Designing a minibinder for a clostridial GntR regulator

The target is a GntR family transcriptional regulator from Clostridia, possibly a single domain of it.

Target sequence: MLLRIEFESDIPIYMQIKNQIIEGIALGMLKEGDELPSIRQLASDFGINLHTVKKAYDILKDEGFLNVHRRKGYVVTKNATADDNFIESLKKEIHPILANAYCRGMTQDEILRICKEILEQFKNKV

The starting binder, a 66-residue minibinder, has this sequence: MERELRILNRIKRRLDRAVDIVLALVEEFERAGAPPEALQELDRIENRLERALHRVAEAKRAVRAQ

Predicted starting complex, target first:
Amino acid sequence: MLLRIEFESDIPIYMQIKNQIIEGIALGMLKEGDELPSIRQLASDFGINLHTVKKAYDILKDEGFLNVHRRKGYVVTKNATADDNFIESLKKEIHPILANAYCRGMTQDEILRICKEILEQFKNKV
Amino acid sequence: MERELRILNRIKRRLDRAVDIVLALVEEFERAGAPPEALQELDRIENRLERALHRVAEAKRAVRAQ
Repeated sequence: MLLRIEFESDIPIYMQIKNQIIEGIALGMLKEGDELPSIRQLASDFGINLHTVKKAYDILKDEGFLNVHRRKGYVVTKNATADDNFIESLKKEIHPILANAYCRGMTQDEILRICKEILEQFKNKV
Repeated sequence: MERELRILNRIKRRLDRAVDIVLALVEEFERAGAPPEALQELDRIENRLERALHRVAEAKRAVRAQ
């Protein structure tokens, strides 16, 4: 698994790991049933703290992207859902982004076109 | 095995402990409702400590390749 950790970023390392695993799933590079590296192996490979990796993996498990298998460790799963709480949180996070785009003169069609282009990258539609 | 590897391992252990402390502080600050700016600074500290860990890992690889 290839991660690109930016140590000078304001984004916490565990969040970078979490986001990149979710992106890998969306792009079809990680598939349901795929085994992730052990926490120890990933920490060793990237020279980062073991508990930082564990925090990322446990959040992904709690959100339904990973499951824990006794012999296989952390395994990709498709149990994450878009419930009402997730949808409301998503709206709240997108709101300032859309306000910025609106103030810069972007039309609804231009914004929707960008969203469609990003979504076309994801493997679940192919 | 060389004195350099022993020194690098000592540094690694101390950096690991510092990261663990920062992670615990973030949890405490979140529970206490600390302002976002305080959480951001702790995240920056954690990221810089992780960078140092990464550099130690690279140095260990360089020593072992000799």

The site combines two stretches of the target, each a mix of loop and helix: E6 to Q16, and F46 to K55. The binder faces them with two helices. All structures and binding effects here are computed, not measured.

Each mutant is made from the best design so far and compared with it. Substituted positions always belong to the binder.

Problem: What happens with H to V at position 54 and A to Y at position 57, both in helix 2?

Solution: Computed binding drops sharply, and no reliable pose emerges. Binder H54 normally rests against target F7 and hydrogen-bonds to the backbone of F46 and G47, while binder A57 only grazes G47. Losing histidine or adding bulk could be responsible.

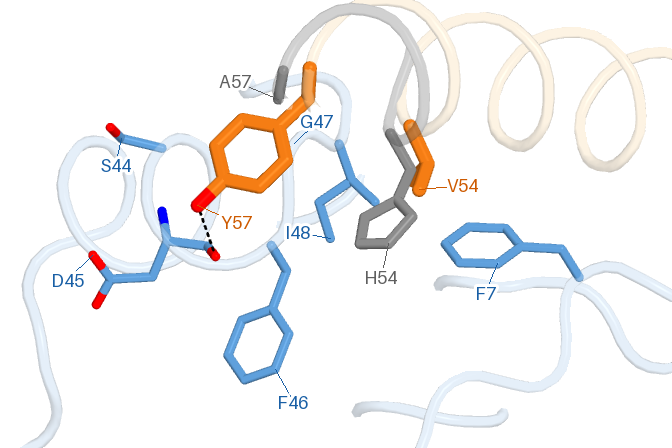
H to V at position 54 and A to Y at position 57 near target F7 and G47, with old side chains gray, new ones orange and target residues blue. These views use one predicted model apiece and draw its polar contacts as dashes; the discussion ignores those that don't recur across predictions.

Problem: How about V to L at position 19, in helix 1, with N to L at position 47, in helix 2?

Solution: The pair is predicted to be strongly deleterious, leaving the pose uncertain. Binder V19 touches target N49, and binder N47 hydrogen-bonds to the backbone of target S9, I11 and I13. A leucine side chain cannot make those bonds, a plausible but unisolated cause.

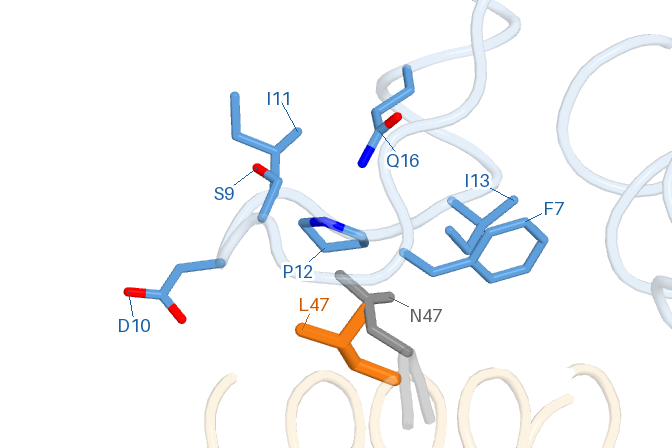
N to L at position 47, beside target S9, I11 and I13.

Problem: What does E to H at position 46, in helix 2, do?

Solution: It is predicted to improve binding and is carried forward. Histidine keeps glutamate's hydrogen bond to target T52 and also packs against that residue, suggesting that a polar ring fits more snugly. Elsewhere, binder E30 gains a salt bridge to target K55, and binder D43 a hydrogen bond to target Y14.

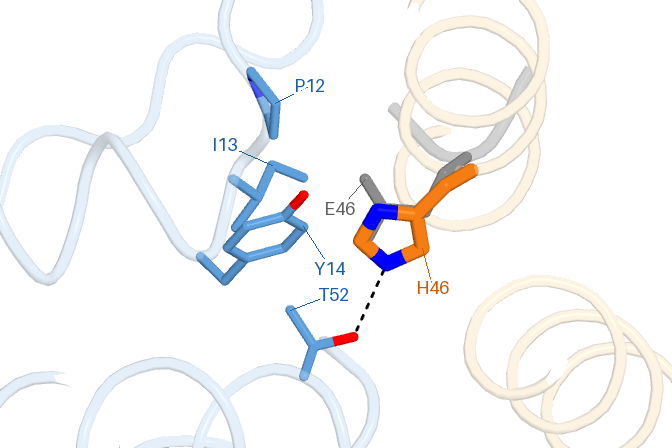
E to H at position 46, near target Y14 and T52.

Problem: What follows from L to A at position 53 and A to L at position 57, along helix 2?

Solution: Predicted binding is weaker. Position 53 stops touching target I48 and N49, and hydrogen bonds from binder D16 and H54 disappear. The new leucine leans on target G47 and binder R55 pairs with target E8, but apparently neither compensates.

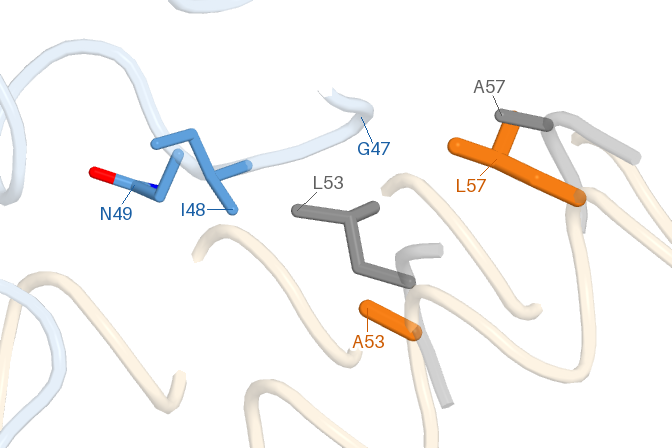
L to A at position 53 and A to L at position 57, by target G47, I48 and N49.

Problem: How does helix 2 take E to H at position 50 with R to D at position 51?

Solution: The predicted effect is strongly negative, with no dependable pose. Binder E50 ordinarily nestles among target F7, I13, I48, N49 and T52, hydrogen-bonding to T52 and the N49 backbone. Binder R51 touches target F7 and forms a salt bridge with E8. Histidine may fit poorly, or aspartate may repel E8.

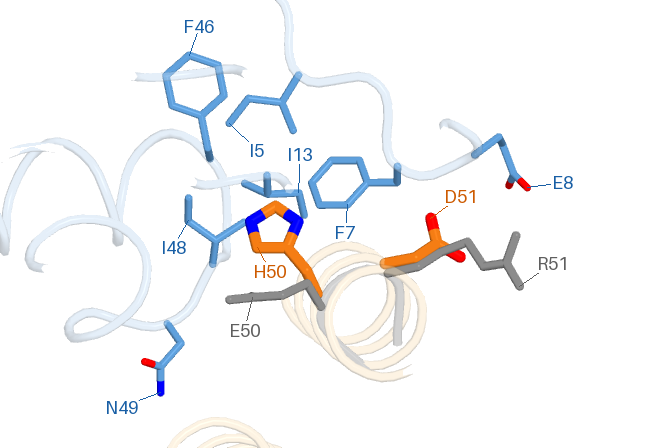
E to H at position 50 and R to D at position 51, overlaid on the earlier pose near target F7, E8 and I13.

Problem: What about L to N at position 23, in helix 1, with E to T at position 50?

Solution: Computed binding falls steeply, and the binder cannot be placed reliably. Binder L23 offers a nonpolar surface to target H51 and T52, which asparagine would reduce. Threonine may also be too short to reach glutamate's hydrogen-bond partners.

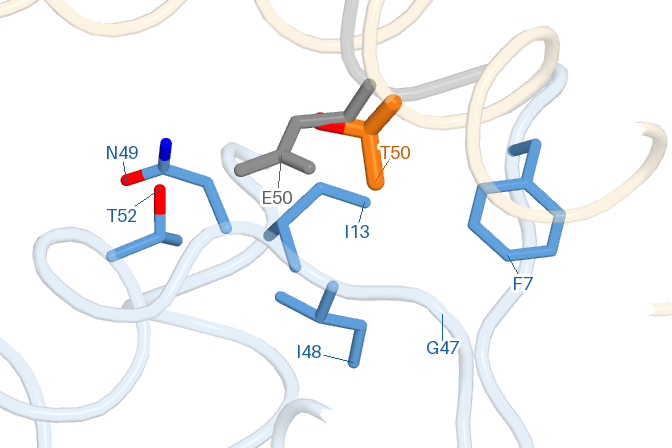
E to T at position 50, near target N49 and T52.

Problem: What does E to F at position 50 do alone?

Solution: It is predicted to impair binding severely, and no clear pose remains. Despite the hydrophobic neighbors, the ring is probably too bulky, and it cannot hydrogen-bond to target N49 or T52.

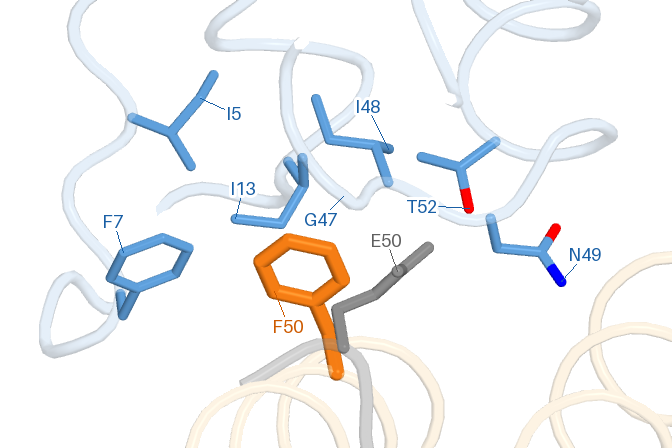
E to F at position 50, among target F7, I13 and I48.

Problem: And E to Q at position 50?

Solution: Computed binding goes down. Glutamine keeps the hydrogen bonds and the contact with target I13 but no longer packs against F7, I48, N49 or T52. That looser fit seems to outweigh new contacts of binder D20 with target H51 and binder L23 with target Y14.

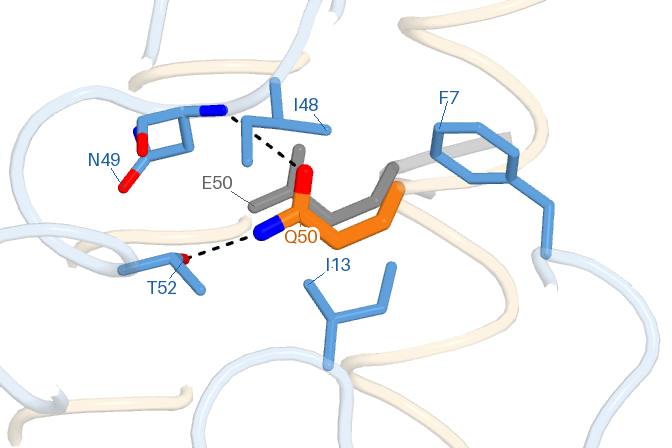
E to Q at position 50, beside target I13, N49 and T52.

Problem: How does D to L at position 20, in helix 1, fare?

Solution: It is predicted to be deleterious. Aspartate hydrogen-bonds to target N49 and H51, whereas leucine merely lies against H51, so this patch appears to prefer a hydrogen-bond acceptor. The links from binder E30 and D43 to target K55 and Y14 also vanish.

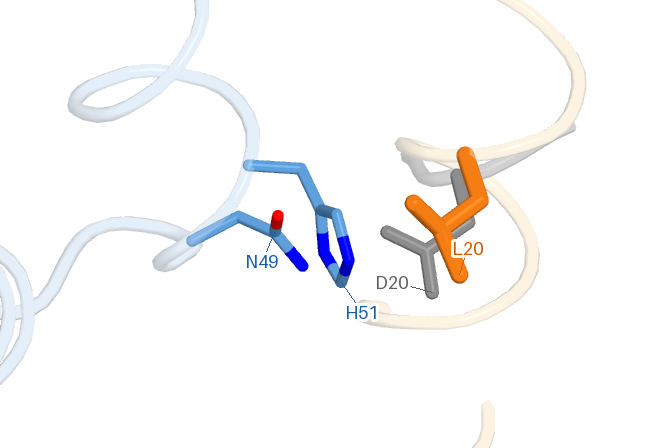
D to L at position 20, facing target N49 and H51.

Problem: What if helix 1 receives D to V at position 16 and D to Y at position 20?

Solution: Predicted binding is much weaker, without a trustworthy pose. Both aspartates hydrogen-bond to target N49, and binder D20 also reaches target H51. Replacing them together probably removes a polar anchor for this helix.

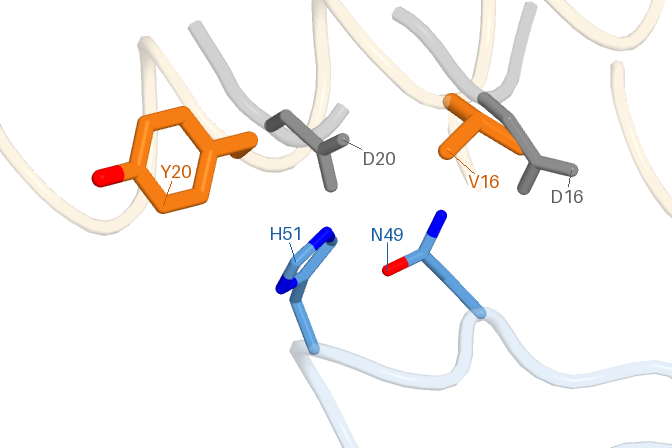
D to V at position 16 and D to Y at position 20, near target N49 and H51.

Problem: What comes of L to P at position 53 with H to N at position 54?

Solution: The predicted effect is large and negative, and the pose is unresolved. Proline tends to disrupt helices, which could dislodge position 53 from target I48 and N49. Asparagine also lacks the ring that meets target F7.

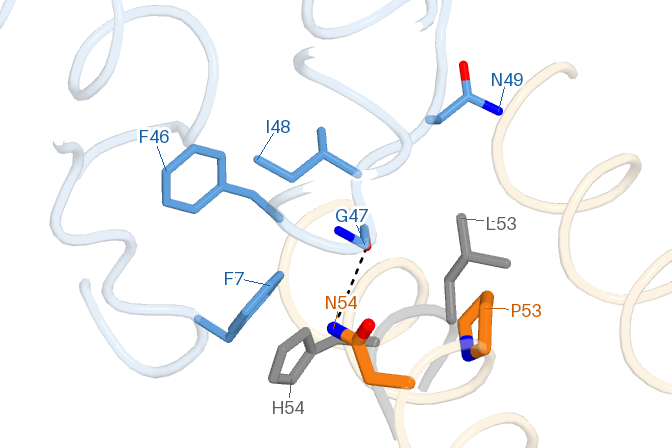
L to P at position 53 and H to N at position 54, by target F7, I48 and N49.

Problem: What is the effect of E to N at position 50?

Solution: Computed binding goes up, making this the best design so far. Asparagine retains the hydrogen bonds to target T52 and the N49 backbone, and the packing against F7, I13 and I48. Binder L23 and H46 gain contact with target Y14, and binder D20 with target H51. Since glutamine also removes the charge, the shorter side chain probably matters.

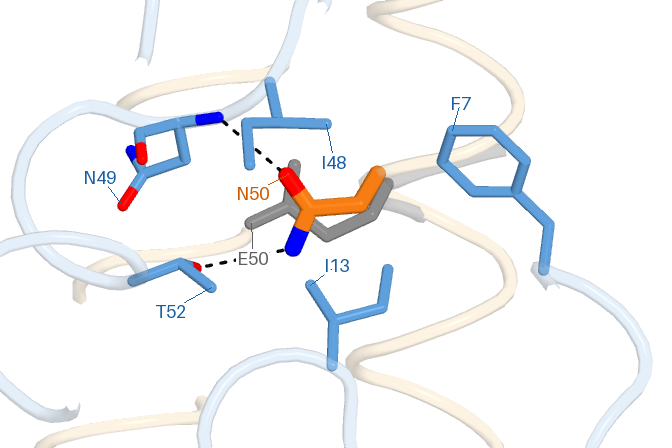
E to N at position 50, among target F7, I13, I48, N49 and T52.

Problem: How about E to L at position 41, in helix 2, with R to H at position 51?

Solution: The pair is predicted to be beneficial, and both are kept. Position 41 has no lasting target contact before or after. Position 51 gives up its salt bridge to target E8 but still touches F7. Histidine may suit that aromatic neighbor, or leucine may stabilize the helix; their contributions cannot be separated.

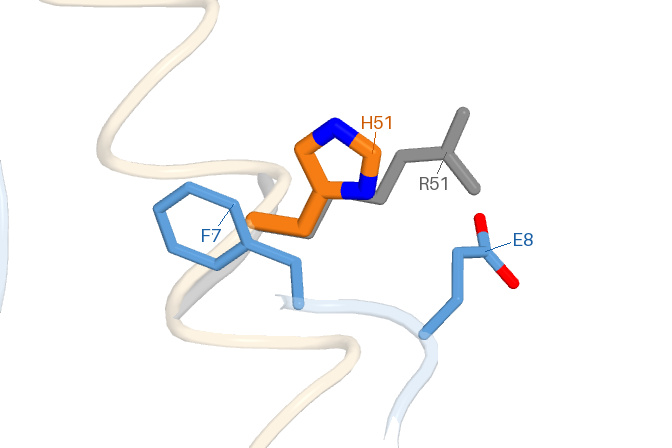
R to H at position 51, beside target F7 and E8.

Problem: What happens with D to T at position 20 and H to L at position 54?

Solution: Together they are predicted to impair binding. Threonine loses the hydrogen bonds to target N49 and H51, only brushing the latter. Leucine preserves contact with target F7 and the backbone bond to G47, but not the bond to F46. Either polar loss could matter.

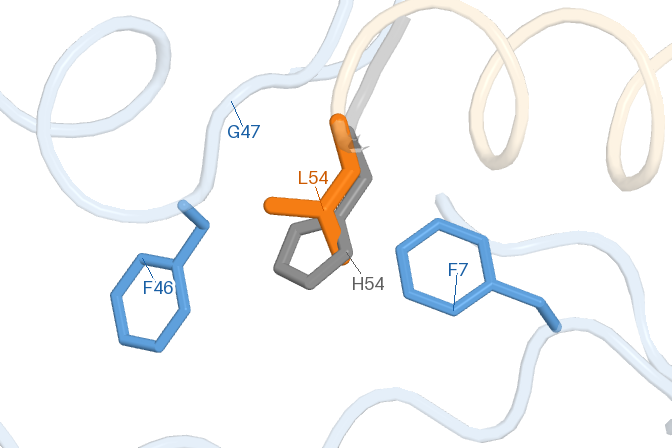
H to L at position 54, near target F7, F46 and G47.

Problem: What does D to F at position 43, in helix 2, do?

Solution: Computed binding goes far down, with no convincing pose. Aspartate sits against target P12 and hydrogen-bonds to Y14. Phenylalanine cannot supply that bond and may crowd the loop.

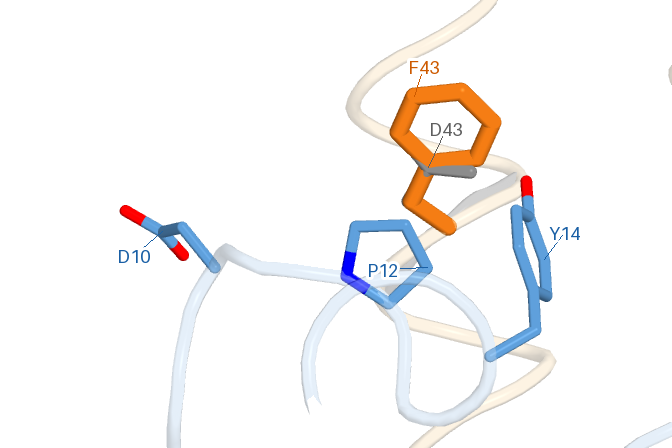
D to F at position 43, overlaid on the earlier pose near target P12 and Y14.

Problem: And D to L at position 43 with N to Y at position 50?

Solution: This mutant is predicted to be highly deleterious, and its placement is uncertain. Leucine cannot hydrogen-bond to target Y14, while tyrosine probably overfills the space that asparagine occupies among target F7, I13 and I48.

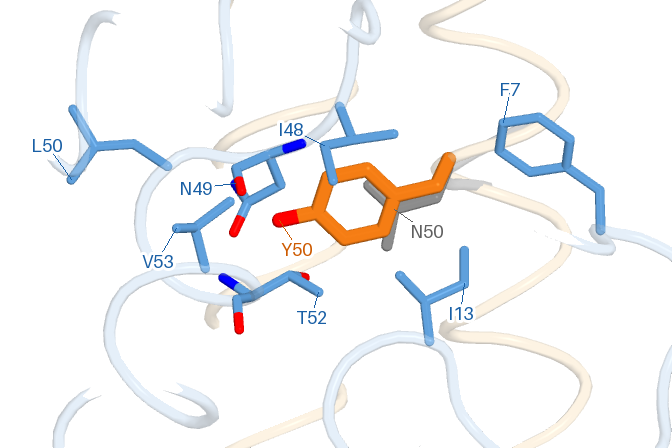
N to Y at position 50, overlaid on the earlier pose among target F7, I13 and I48.

Problem: How does H to V at position 51 fare?

Solution: Predicted binding is far weaker. Valine still touches target F7, but binder D20, L23 and D43 lose packing against target H51, Y14 and P12, respectively. Binder N50 and R55 gain contacts with target T52 and E8. The branched side chain may shift the helix, though the local contacts do not explain so large a drop.

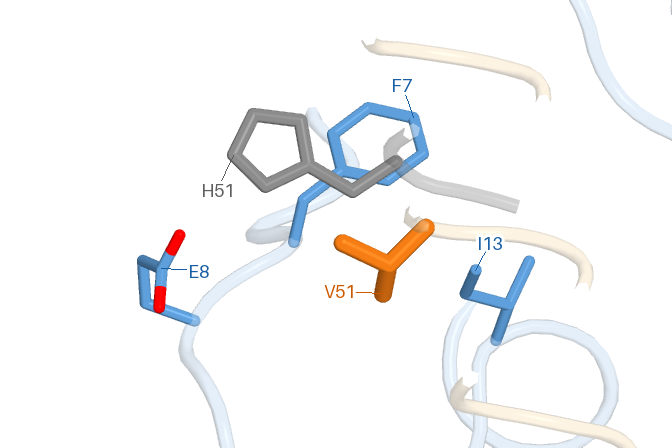
H to V at position 51, near target F7, E8 and I13.

Problem: What about V to I at position 26, in helix 1?

Solution: It is predicted to be neutral and is not kept. Valine skims target Y14, and isoleucine skims Y14 and K55, so the extra carbon seems to find little to hold.

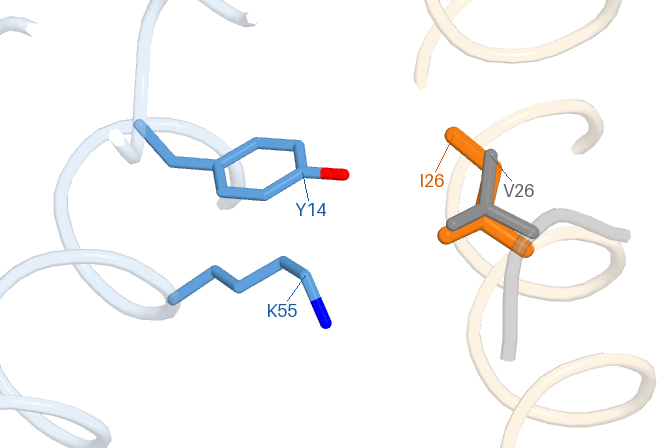
V to I at position 26, near target Y14 and K55.

Problem: What results from M to N at position 1, at the chain's tip, with E to D at position 27, in helix 1?

Solution: The predicted effect is positive, and both are retained. Position 1 makes no steady target contact, and either acid at position 27 forms a salt bridge with target K55. The contacts do not explain the gain.

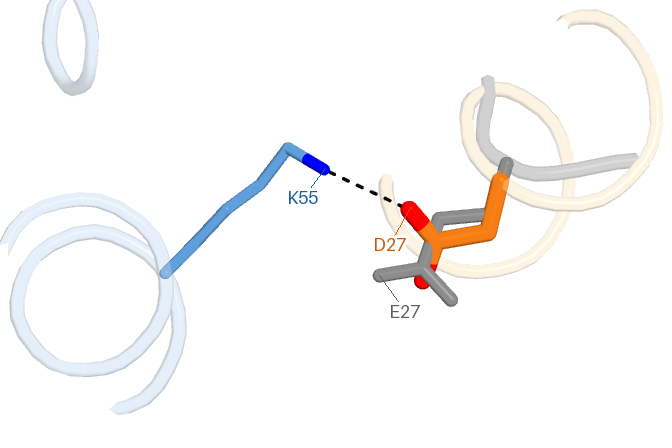
E to D at position 27, facing target K55.

That mutant is the best design overall, with much stronger predicted binding than the start and a confidently modelled interface. It carries M to N at position 1, E to D at position 27, E to L at position 41, E to H at position 46, E to N at position 50 and R to H at position 51.

Final sequence: NERELRILNRIKRRLDRAVDIVLALVDEFERAGAPPEALQLLDRIHNRLNHALHRVAEAKRAVRAQ

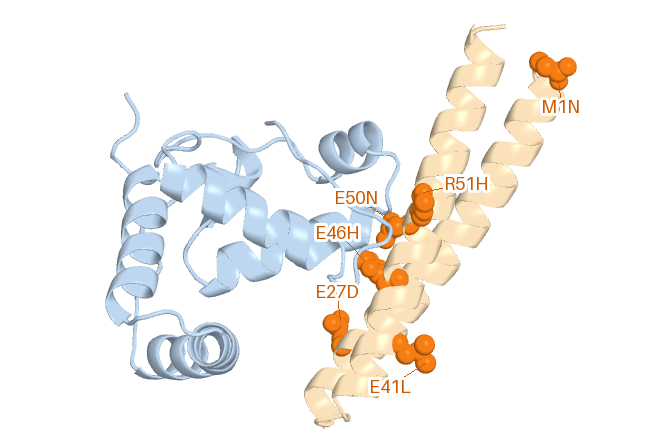
The final complex, with the target pale blue, the binder pale orange and substituted side chains as orange spheres.

On binder helix 2, the predictions favor compact polar side chains that both pack and hydrogen-bond. Asparagines at positions 47 and 50 engage the target's loop backbones, aspartate at 43 meets target P12 and Y14, and histidine at 46 meets target T52. Histidines at 51 and 54 lie against target F7, and leucine at 53 against target N49.

On helix 1, they favor aspartates at positions 16 and 20 for the target's N49 and H51 patch, nonpolar support at 19 and 23, and acids at 27 and 30 for target K55.

They disfavor phenylalanine at 43 or 50, glutamine at 50, valine at 51, leucine at 20 and, less certainly, proline within helix 2. Above all, the predictions argue against trading interface hydrogen bonds for hydrophobic bulk.